# Editing a minibinder against a Ruminococcus HNH endonuclease

The target was an HNH endonuclease from Ruminococcus.

Target sequence: MPTRKHISKSTRLKVYEKYNGHCAYCGCELALKEMQVDHMQSVYWYDGANDIENYNPACRMCNFYKSTMPIEDFREQLGKILSRLEKVFIFRLAKKYDLIREIKEPVIFYFEKENLKKVVDFEPKKPIKSDVQEIKHGKWVSTGNTLGYTEYHCSECDNYLFLDSKDDELYNYCPYCGAKMDKEEIND

Starting minibinder: GEISEDELLAAVAEKYGEKEARWLRNIIENIDLDDEIDQEMLRDYVELDTPEPEVLEAFERFMR

This is the structural model for those sequences.
């Protein structure tokens, strides 16, 4: 089975600076030595890119809990934490005494909040993935269907997605290489 | 371990389904099982997310 390549110190620093020394997911501050490098697409099964675009800085807890799972699965799993904690009587007791209160809001990651700030900020930031040319594009190519999941790969970089056939929309941009994905032959 | 990773994951799949078993597999295969912090996080995960007694027993045998 393929393994992750060793990441150079210079690349680790670039990853660290991607979100100003914060975990991409929970937003906590990280010392460089504490940072884990998370691969947004698994290298293990699908030759996910071993480059800066596929890397996120993560704290140990987020890296552990997300593991190699897609971002939306990670978000869903985080959203279940409170219901799982209800099985623990001390958690219920803490709520009775107002030592904690549940916030039933969607999980929004730090990197998503940072992207929203850039949209609201009138000062131009660096271009966001592949907006230099509107014509740069690719296609999602269906390559298999197993047990309700459909495998798609990007025509430009060959990275893969596995999507639940009944729930998922194909991304408008490839999360690996940033190509704008044409809809004419793949899911509308 | 007294039982294999696959045996543990079979118990998880039986009680919680294949998606939960795949999640645990990904965690186990991407941590250092000899690292004390990773062990603590794994134990906390299993005890909270997959607490069925049969799974907890399988987990203890896997970790031995």
């Amino acid at each position: 089975m393929p393994t992750r390549k060793h990441i150079s110190k210079s690349t680790r620093l670039k990853v660290y600076e991607k979100y100003n020394g914060h975990c991409a997911y929970c937003g906590c501050e990280l010392a460089l030595k504490e940072m884990q490098v998370d691969h947004m697409q698994s290298v293990y099964w699908y030759d996910g890119a071993n480059d800066i675009e596929n890397y996120n800085p993560a704290c140990r807890m987020c890296n552990f809990y997300k593991s190699t799972m897609p971002i939306e699965d990670f978000r869903e799993q985080l959203g279940k934490i409170l219901s799982r904690l209800e099985k623990v009587f001390i958690f219920r007791l803490a709520k009775k005494y107002d030592l904690i209160r549940e916030i039933k809001e969607p999980v929004i990651f730090y990197f998503e909040k940072e992207n929203l700030k850039k949209v609201v900020d009138f000062e131009p930031k660096k271009p966001i993935k592949s907006d230099v040319q509107e014509i740069k594009h690719g296609k999602w190519v269906s390559t298999g269907n197993t047990l309700g999941y459909t495998e798609y790969h990007c025509s430009e970089c060959d990275n893969y997605l596995f999507l639940d056939s009944k729930d998922d929309e194909l991304y408008n941009y490839c999360p690996y290489c940033g190509a704008k994905m044409d809809k004419e032959e793949i899911n509308d | 371990g007294e039982i294999s990773e696959d045996e543990l994951l079979a118990a998880v799949a039986e009680k919680y389904g294949e998606k939960e078993a795949r999640w645990l597999r990904n965690i186990i295969e991407n941590i250092d099982l000899d690292d004390e912090i990773d062990q603590e996080m794994l134990r906390d995960y299993v005890e909270l997310d997959t607490p069925e007694p049969e799974v907890l027993e399988a987990f203890e045998r896997f970790m031995r």

All structures and binding effects here are computational predictions that only experiments could confirm.

1. The first step made the binder edits K19E and W23I, both in helix 2, and predicted affinity decreased. Lys19 had formed salt bridges with the target's Asp73 and Glu76. Trp23 had hydrogen-bonded to the backbone of target Tyr65 and rested against target Met69, Asp73, Phe74 and Gln77. The variant could not be placed reliably. Glutamate may have been repelled by the acidic pair, while isoleucine lacks tryptophan's broad ring and hydrogen-bond donor. The starting design remained the parent sequence.

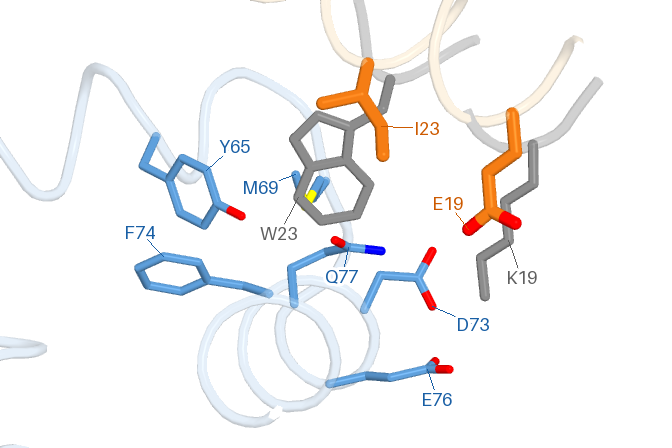
W23I and K19E near target Tyr65, Met69, Asp73 and Glu76, with old side chains gray, new ones orange and target residues blue. The close-ups each come from a single predicted structure, whose polar contacts are dashed; the text counts only contacts that most of the models share.

2. With E29G, N30D and M41F, the binder was predicted to bind much worse. In helix 2, Glu29 had made no lasting contact and Asn30 had only grazed target Ser67 and Thr68. Met41, in helix 3, had lain against target Arg60, Met61 and Phe64. No dependable pose emerged. A rigid ring may not fit where flexible methionine did, and glycine may have loosened the helix. The edits were dropped.

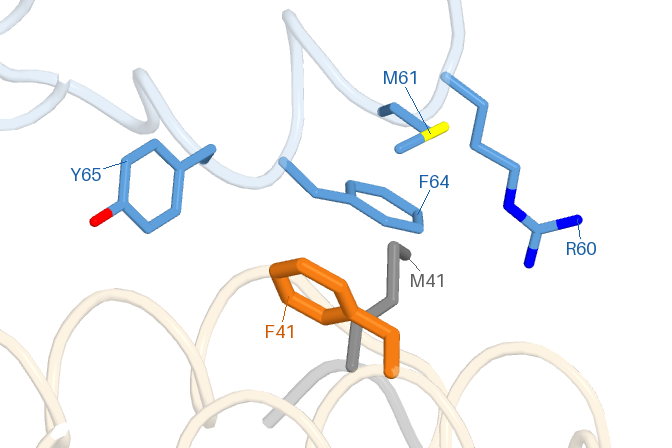
M41F beside target Arg60, Met61, Phe64 and Tyr65.

3. Next came E20M, L42M and P51I, and the predicted effect was strongly negative. The binder's Glu20 had paired with target Arg84, its Leu42 had packed against target Phe64, and its loop residue Pro51 had brushed target Lys87. The new binding mode was uncertain. Methionine cannot form a salt bridge, and replacing proline can relax a loop, so several causes were plausible. The parent sequence stayed.

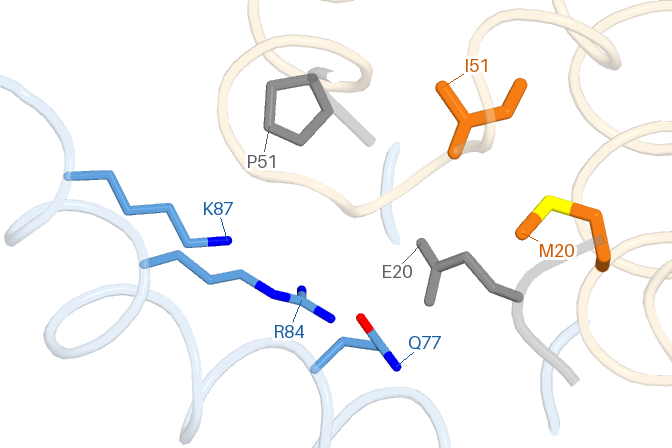
E20M and P51I with target Gln77, Arg84 and Lys87.

4. K19Y, W23F and D49Y lowered predicted affinity. Asp49, in binder helix 3, had hydrogen-bonded to target Tyr65 and Gln77 and formed a salt bridge with target Arg84. The edits removed its charge, the charge of Lys19 and the ring NH of Trp23. Without a trustworthy pose, it was unclear which mattered, though phenylalanine's inability to donate a hydrogen bond was one candidate. None was kept.

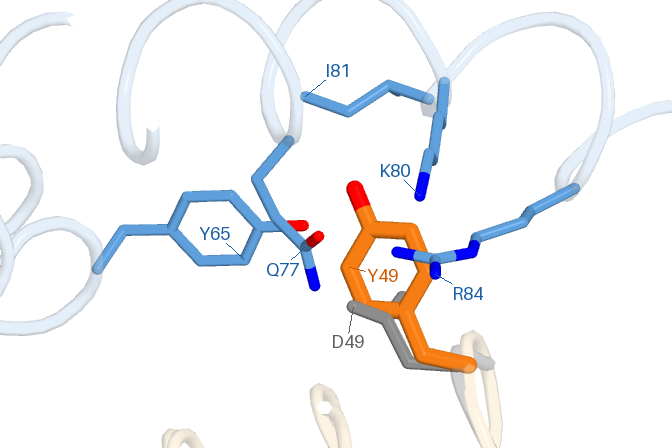
D49Y, overlaid on the earlier pose, near target Tyr65, Gln77 and Arg84.

5. After I37K and L42Y in helix 3, the modelled interface deteriorated. Ile37 had leaned on target Arg60, and Leu42 on target Phe64. The variant found no convincing placement. Lysine may have brought like charges together at the arginine, and tyrosine added bulk and a hydroxyl to a nonpolar contact. Both edits were discarded.

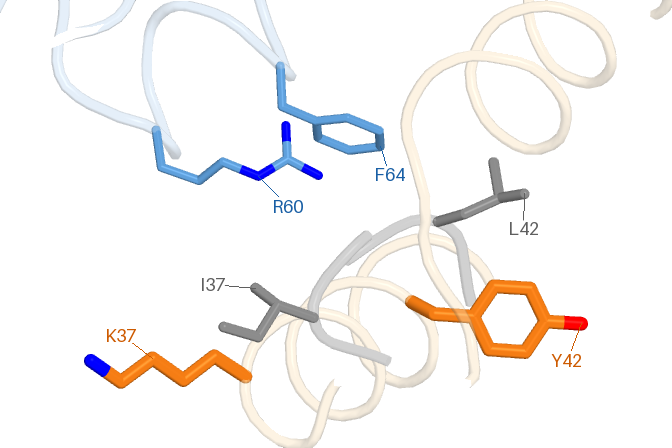
I37K and L42Y beside target Arg60 and Phe64.

6. This step combined K15H, D49H and R64S, and predicted affinity increased. Binder positions 15, in helix 1, and 64, at the chain's end, had no steady target contact before or after. His49 gave up aspartate's salt bridge to target Arg84 and hydrogen bond to target Gln77. It still hydrogen-bonded to target Tyr65 and now packed against both that ring and Arg84. A polar ring may suit this spot because it can do both jobs, although no edit was tested alone. The variant became the parent sequence, in which the binder's Lys19 and Glu20 no longer held steady target contacts.

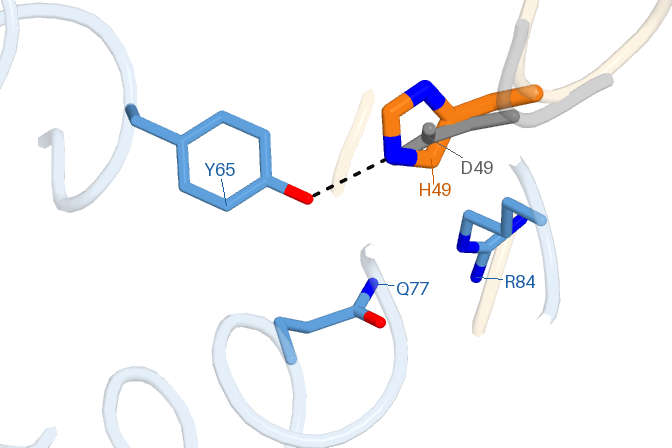
D49H among target Tyr65, Gln77 and Arg84.

7. For K19L, D35N and D38P, predicted affinity was far lower. Lys19 was by now disengaged, but the binder's Asp35, in a loop, and Asp38, in helix 3, had each formed a salt bridge with target Arg60. No reliable complex was obtained. Removing both negative charges probably weakened the hold on the arginine, and proline may have distorted the helix. The parent sequence was retained.

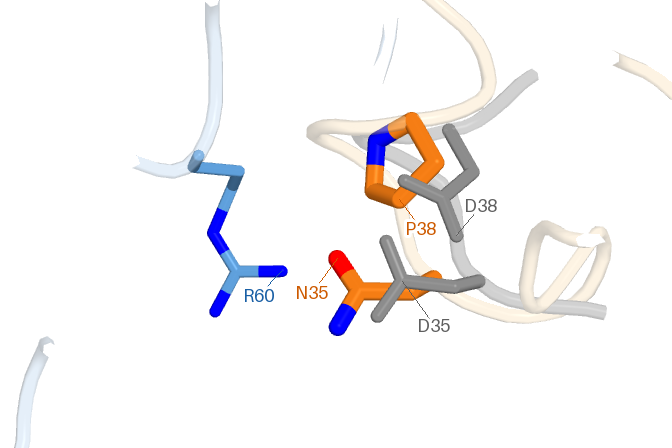
D38P and D35N next to target Arg60.

8. A variant carrying E20A and I27V in helix 2 was predicted to bind far worse, and was set aside. Glu20 had lacked a steady partner, whereas Ile27 had packed against target Phe64. The variant's pose was unresolved. Valine is one carbon shorter and may have left a gap beside the ring, but the earlier contacts did not fully explain so large a drop.

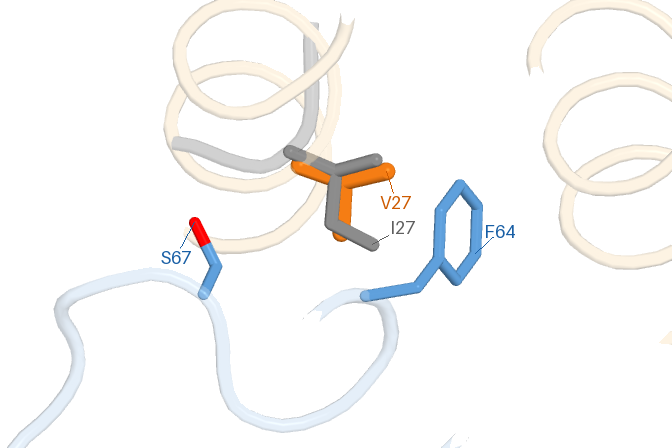
I27V, overlaid on the earlier pose, near target Phe64 and Ser67.

9. I31W and L42F left predicted affinity essentially unchanged. In the loop after helix 2, Ile31 had touched target Phe64, and Trp31 spread across target Arg60 and Asn63 as well. However, Phe42 only skimmed the Phe64 ring that Leu42 had packed against, and the binder's Ile37 lost its contact with target Arg60. Gains and losses may have cancelled, and the parent sequence stayed.

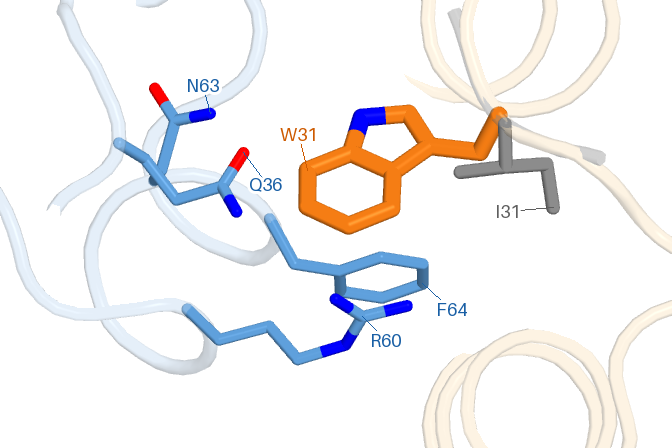
I31W near target Arg60, Asn63 and Phe64, with the old binder overlaid on the new pose.

10. With E20I and N30Q, the modelled interface deteriorated sharply. Binder position 20 made no steady contact either way. Asn30 had brushed target Ser67 and Thr68, while the longer Gln30 hydrogen-bonded to target Asn63. Meanwhile the binder's Asp35, Ile37 and Met41 all lost their contacts with target Arg60. The new bond apparently could not make up for those losses, and neither edit was kept.

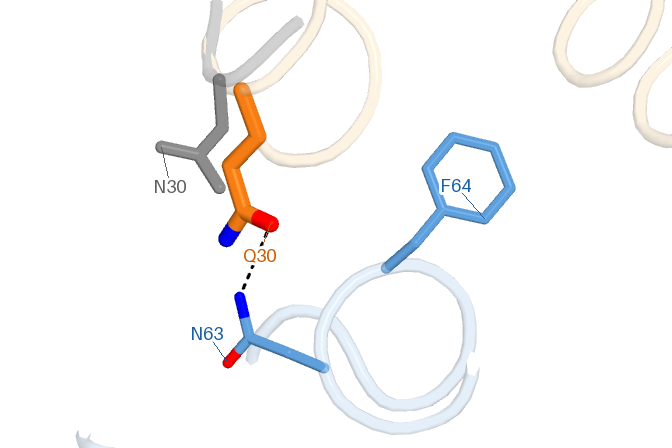
N30Q near target Asn63 and Phe64, with the old binder overlaid on the new pose.

11. Pairing E20I with Y45N had a strongly negative predicted effect. Tyr45, in binder helix 3, had packed against target Phe64 and Tyr65, and the variant had no well-defined pose. Small, polar asparagine would cover those rings poorly. Yet E20I also appeared in the previous step, so the loss could not be assigned to Y45N alone. The parent sequence stood.

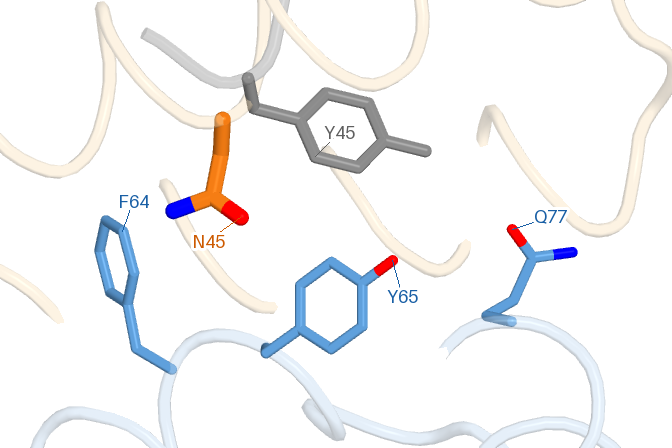
Y45N beside target Phe64, Tyr65 and Gln77.

12. Predicted affinity decreased steeply with E20Q, D35N and L48I. Gln20 gained a hydrogen bond to target Arg84, and the binder's Tyr45 gained one to target Gln77. Ile48, in helix 3, packed against target Arg84 and Leu85 as leucine had. Asn35 replaced a salt bridge to target Arg60 with a neutral hydrogen bond. Losing that charge may have mattered, but the contacts hardly explained the size of the fall. The edits were dropped.

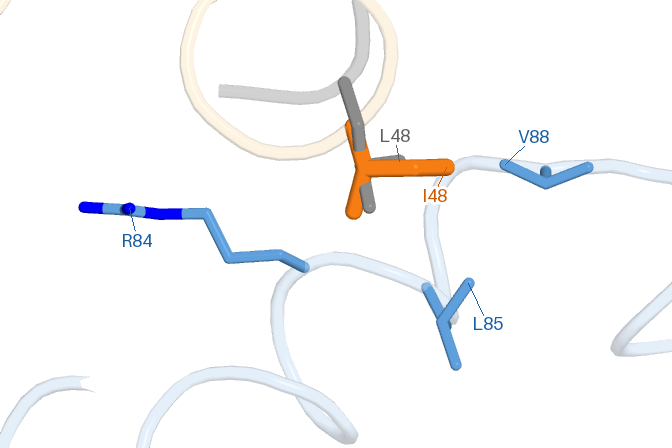
L48I against target Arg84, Leu85 and Val88.

13. Given I27F, D38P and Y45V, the binder was predicted to bind much worse. Ile27 and Tyr45 had both packed against target Phe64, and Asp38 had paired with target Arg60. No credible pose remained. Enlarging one nonpolar side chain while shrinking another may have spoiled the fit around the target's ring, and proline again removed a charge. Nothing was carried forward.

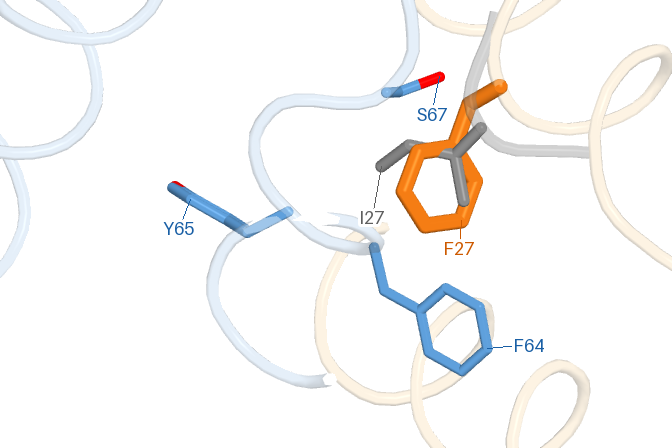
I27F near target Phe64, Tyr65 and Ser67.

14. D38M, M41I and L42F, all in helix 3, gave a much lower predicted affinity and were discarded. The original residues had covered target Arg60, Met61 and Phe64, and the variant's placement was uncertain. L42F had been tolerated alongside I31W, so likelier causes were the lost Asp38 salt bridge or branched isoleucine's shorter reach compared with methionine.

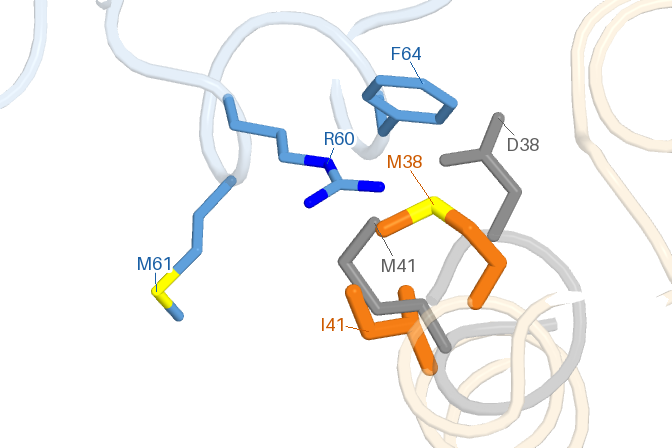
M41I and D38M beside target Arg60, Met61 and Phe64.

15. Under L42A and H49M, the modelled interface deteriorated greatly, and no firm pose was found. Alanine was probably too short to replace Leu42 against target Phe64. Methionine offered neither the flat ring of His49 nor a comparable hydrogen bond to target Tyr65. Either change could have contributed, and the parent sequence was retained.

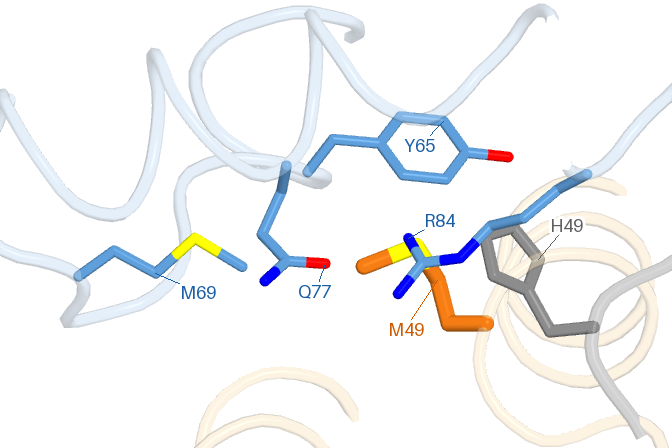
H49M among target Tyr65, Met69, Gln77 and Arg84.

16. E5I and N26G raised predicted affinity, and both were kept. Binder position 5, in helix 1, made no steady target contact as either residue. Gly26, in helix 2, touched target Ser67 and Thr68 only lightly, as Asn26 had. Elsewhere, the binder's Arg22 gained a hydrogen bond to target Tyr46, and its Ile27 gained a backbone hydrogen bond with target Ser67. Removing the side chain may have let helix 2 settle closer to the target loop, though E5I could also have contributed.

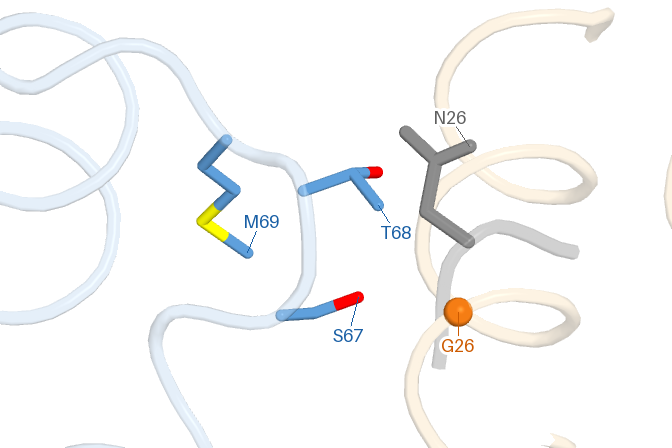
N26G beside target Ser67, Thr68 and Met69.

The best design carried E5I, K15H, N26G, D49H and R64S. It had a confidently modelled interface and was predicted to bind far better than the starting binder.

Final minibinder: GEISIDELLAAVAEHYGEKEARWLRGIIENIDLDDEIDQEMLRDYVELHTPEPEVLEAFERFMS

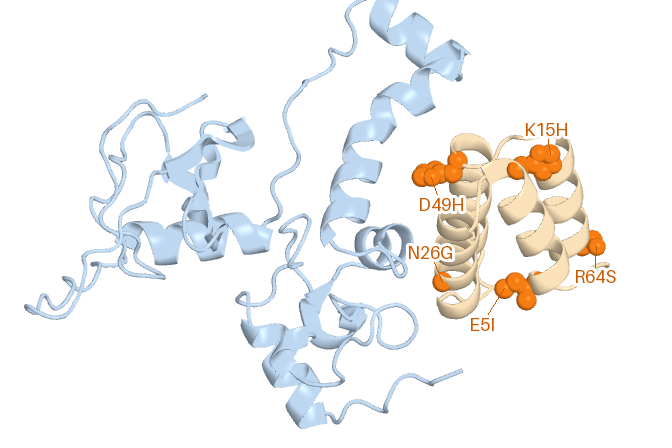
The final complex, with the target pale blue, the binder pale orange and side chains that differ from the start as orange spheres.

For this target, the predictions favor a close nonpolar fit around its Phe64, supplied by the binder's Ile27, Ile31, Met41, Leu42 and Tyr45. At target Arg60, they favor acidic side chains at binder positions 35 and 38, backed by packing from Ile37 and Met41. A polar ring such as the binder's His49 appears to suit target Tyr65 and Arg84, with Leu48 against target Leu85. On helix 2, they favor a large aromatic at position 23 against target Met69, Asp73 and Gln77, and possibly glycine at 26. The binder's Arg22 and Asn30 add hydrogen bonds to target Tyr46 and Arg4, respectively.

The predictions argue against removing the acids near target Arg60, putting proline in helix 3 or shrinking the side chains around target Phe64. Extra bulk at binder positions 31 and 42 brought no net gain. Every variant that replaced the binder's Glu20 also had much lower predicted affinity, even after its salt bridge had gone. Because edits always came in groups, each of these preferences remains an inference.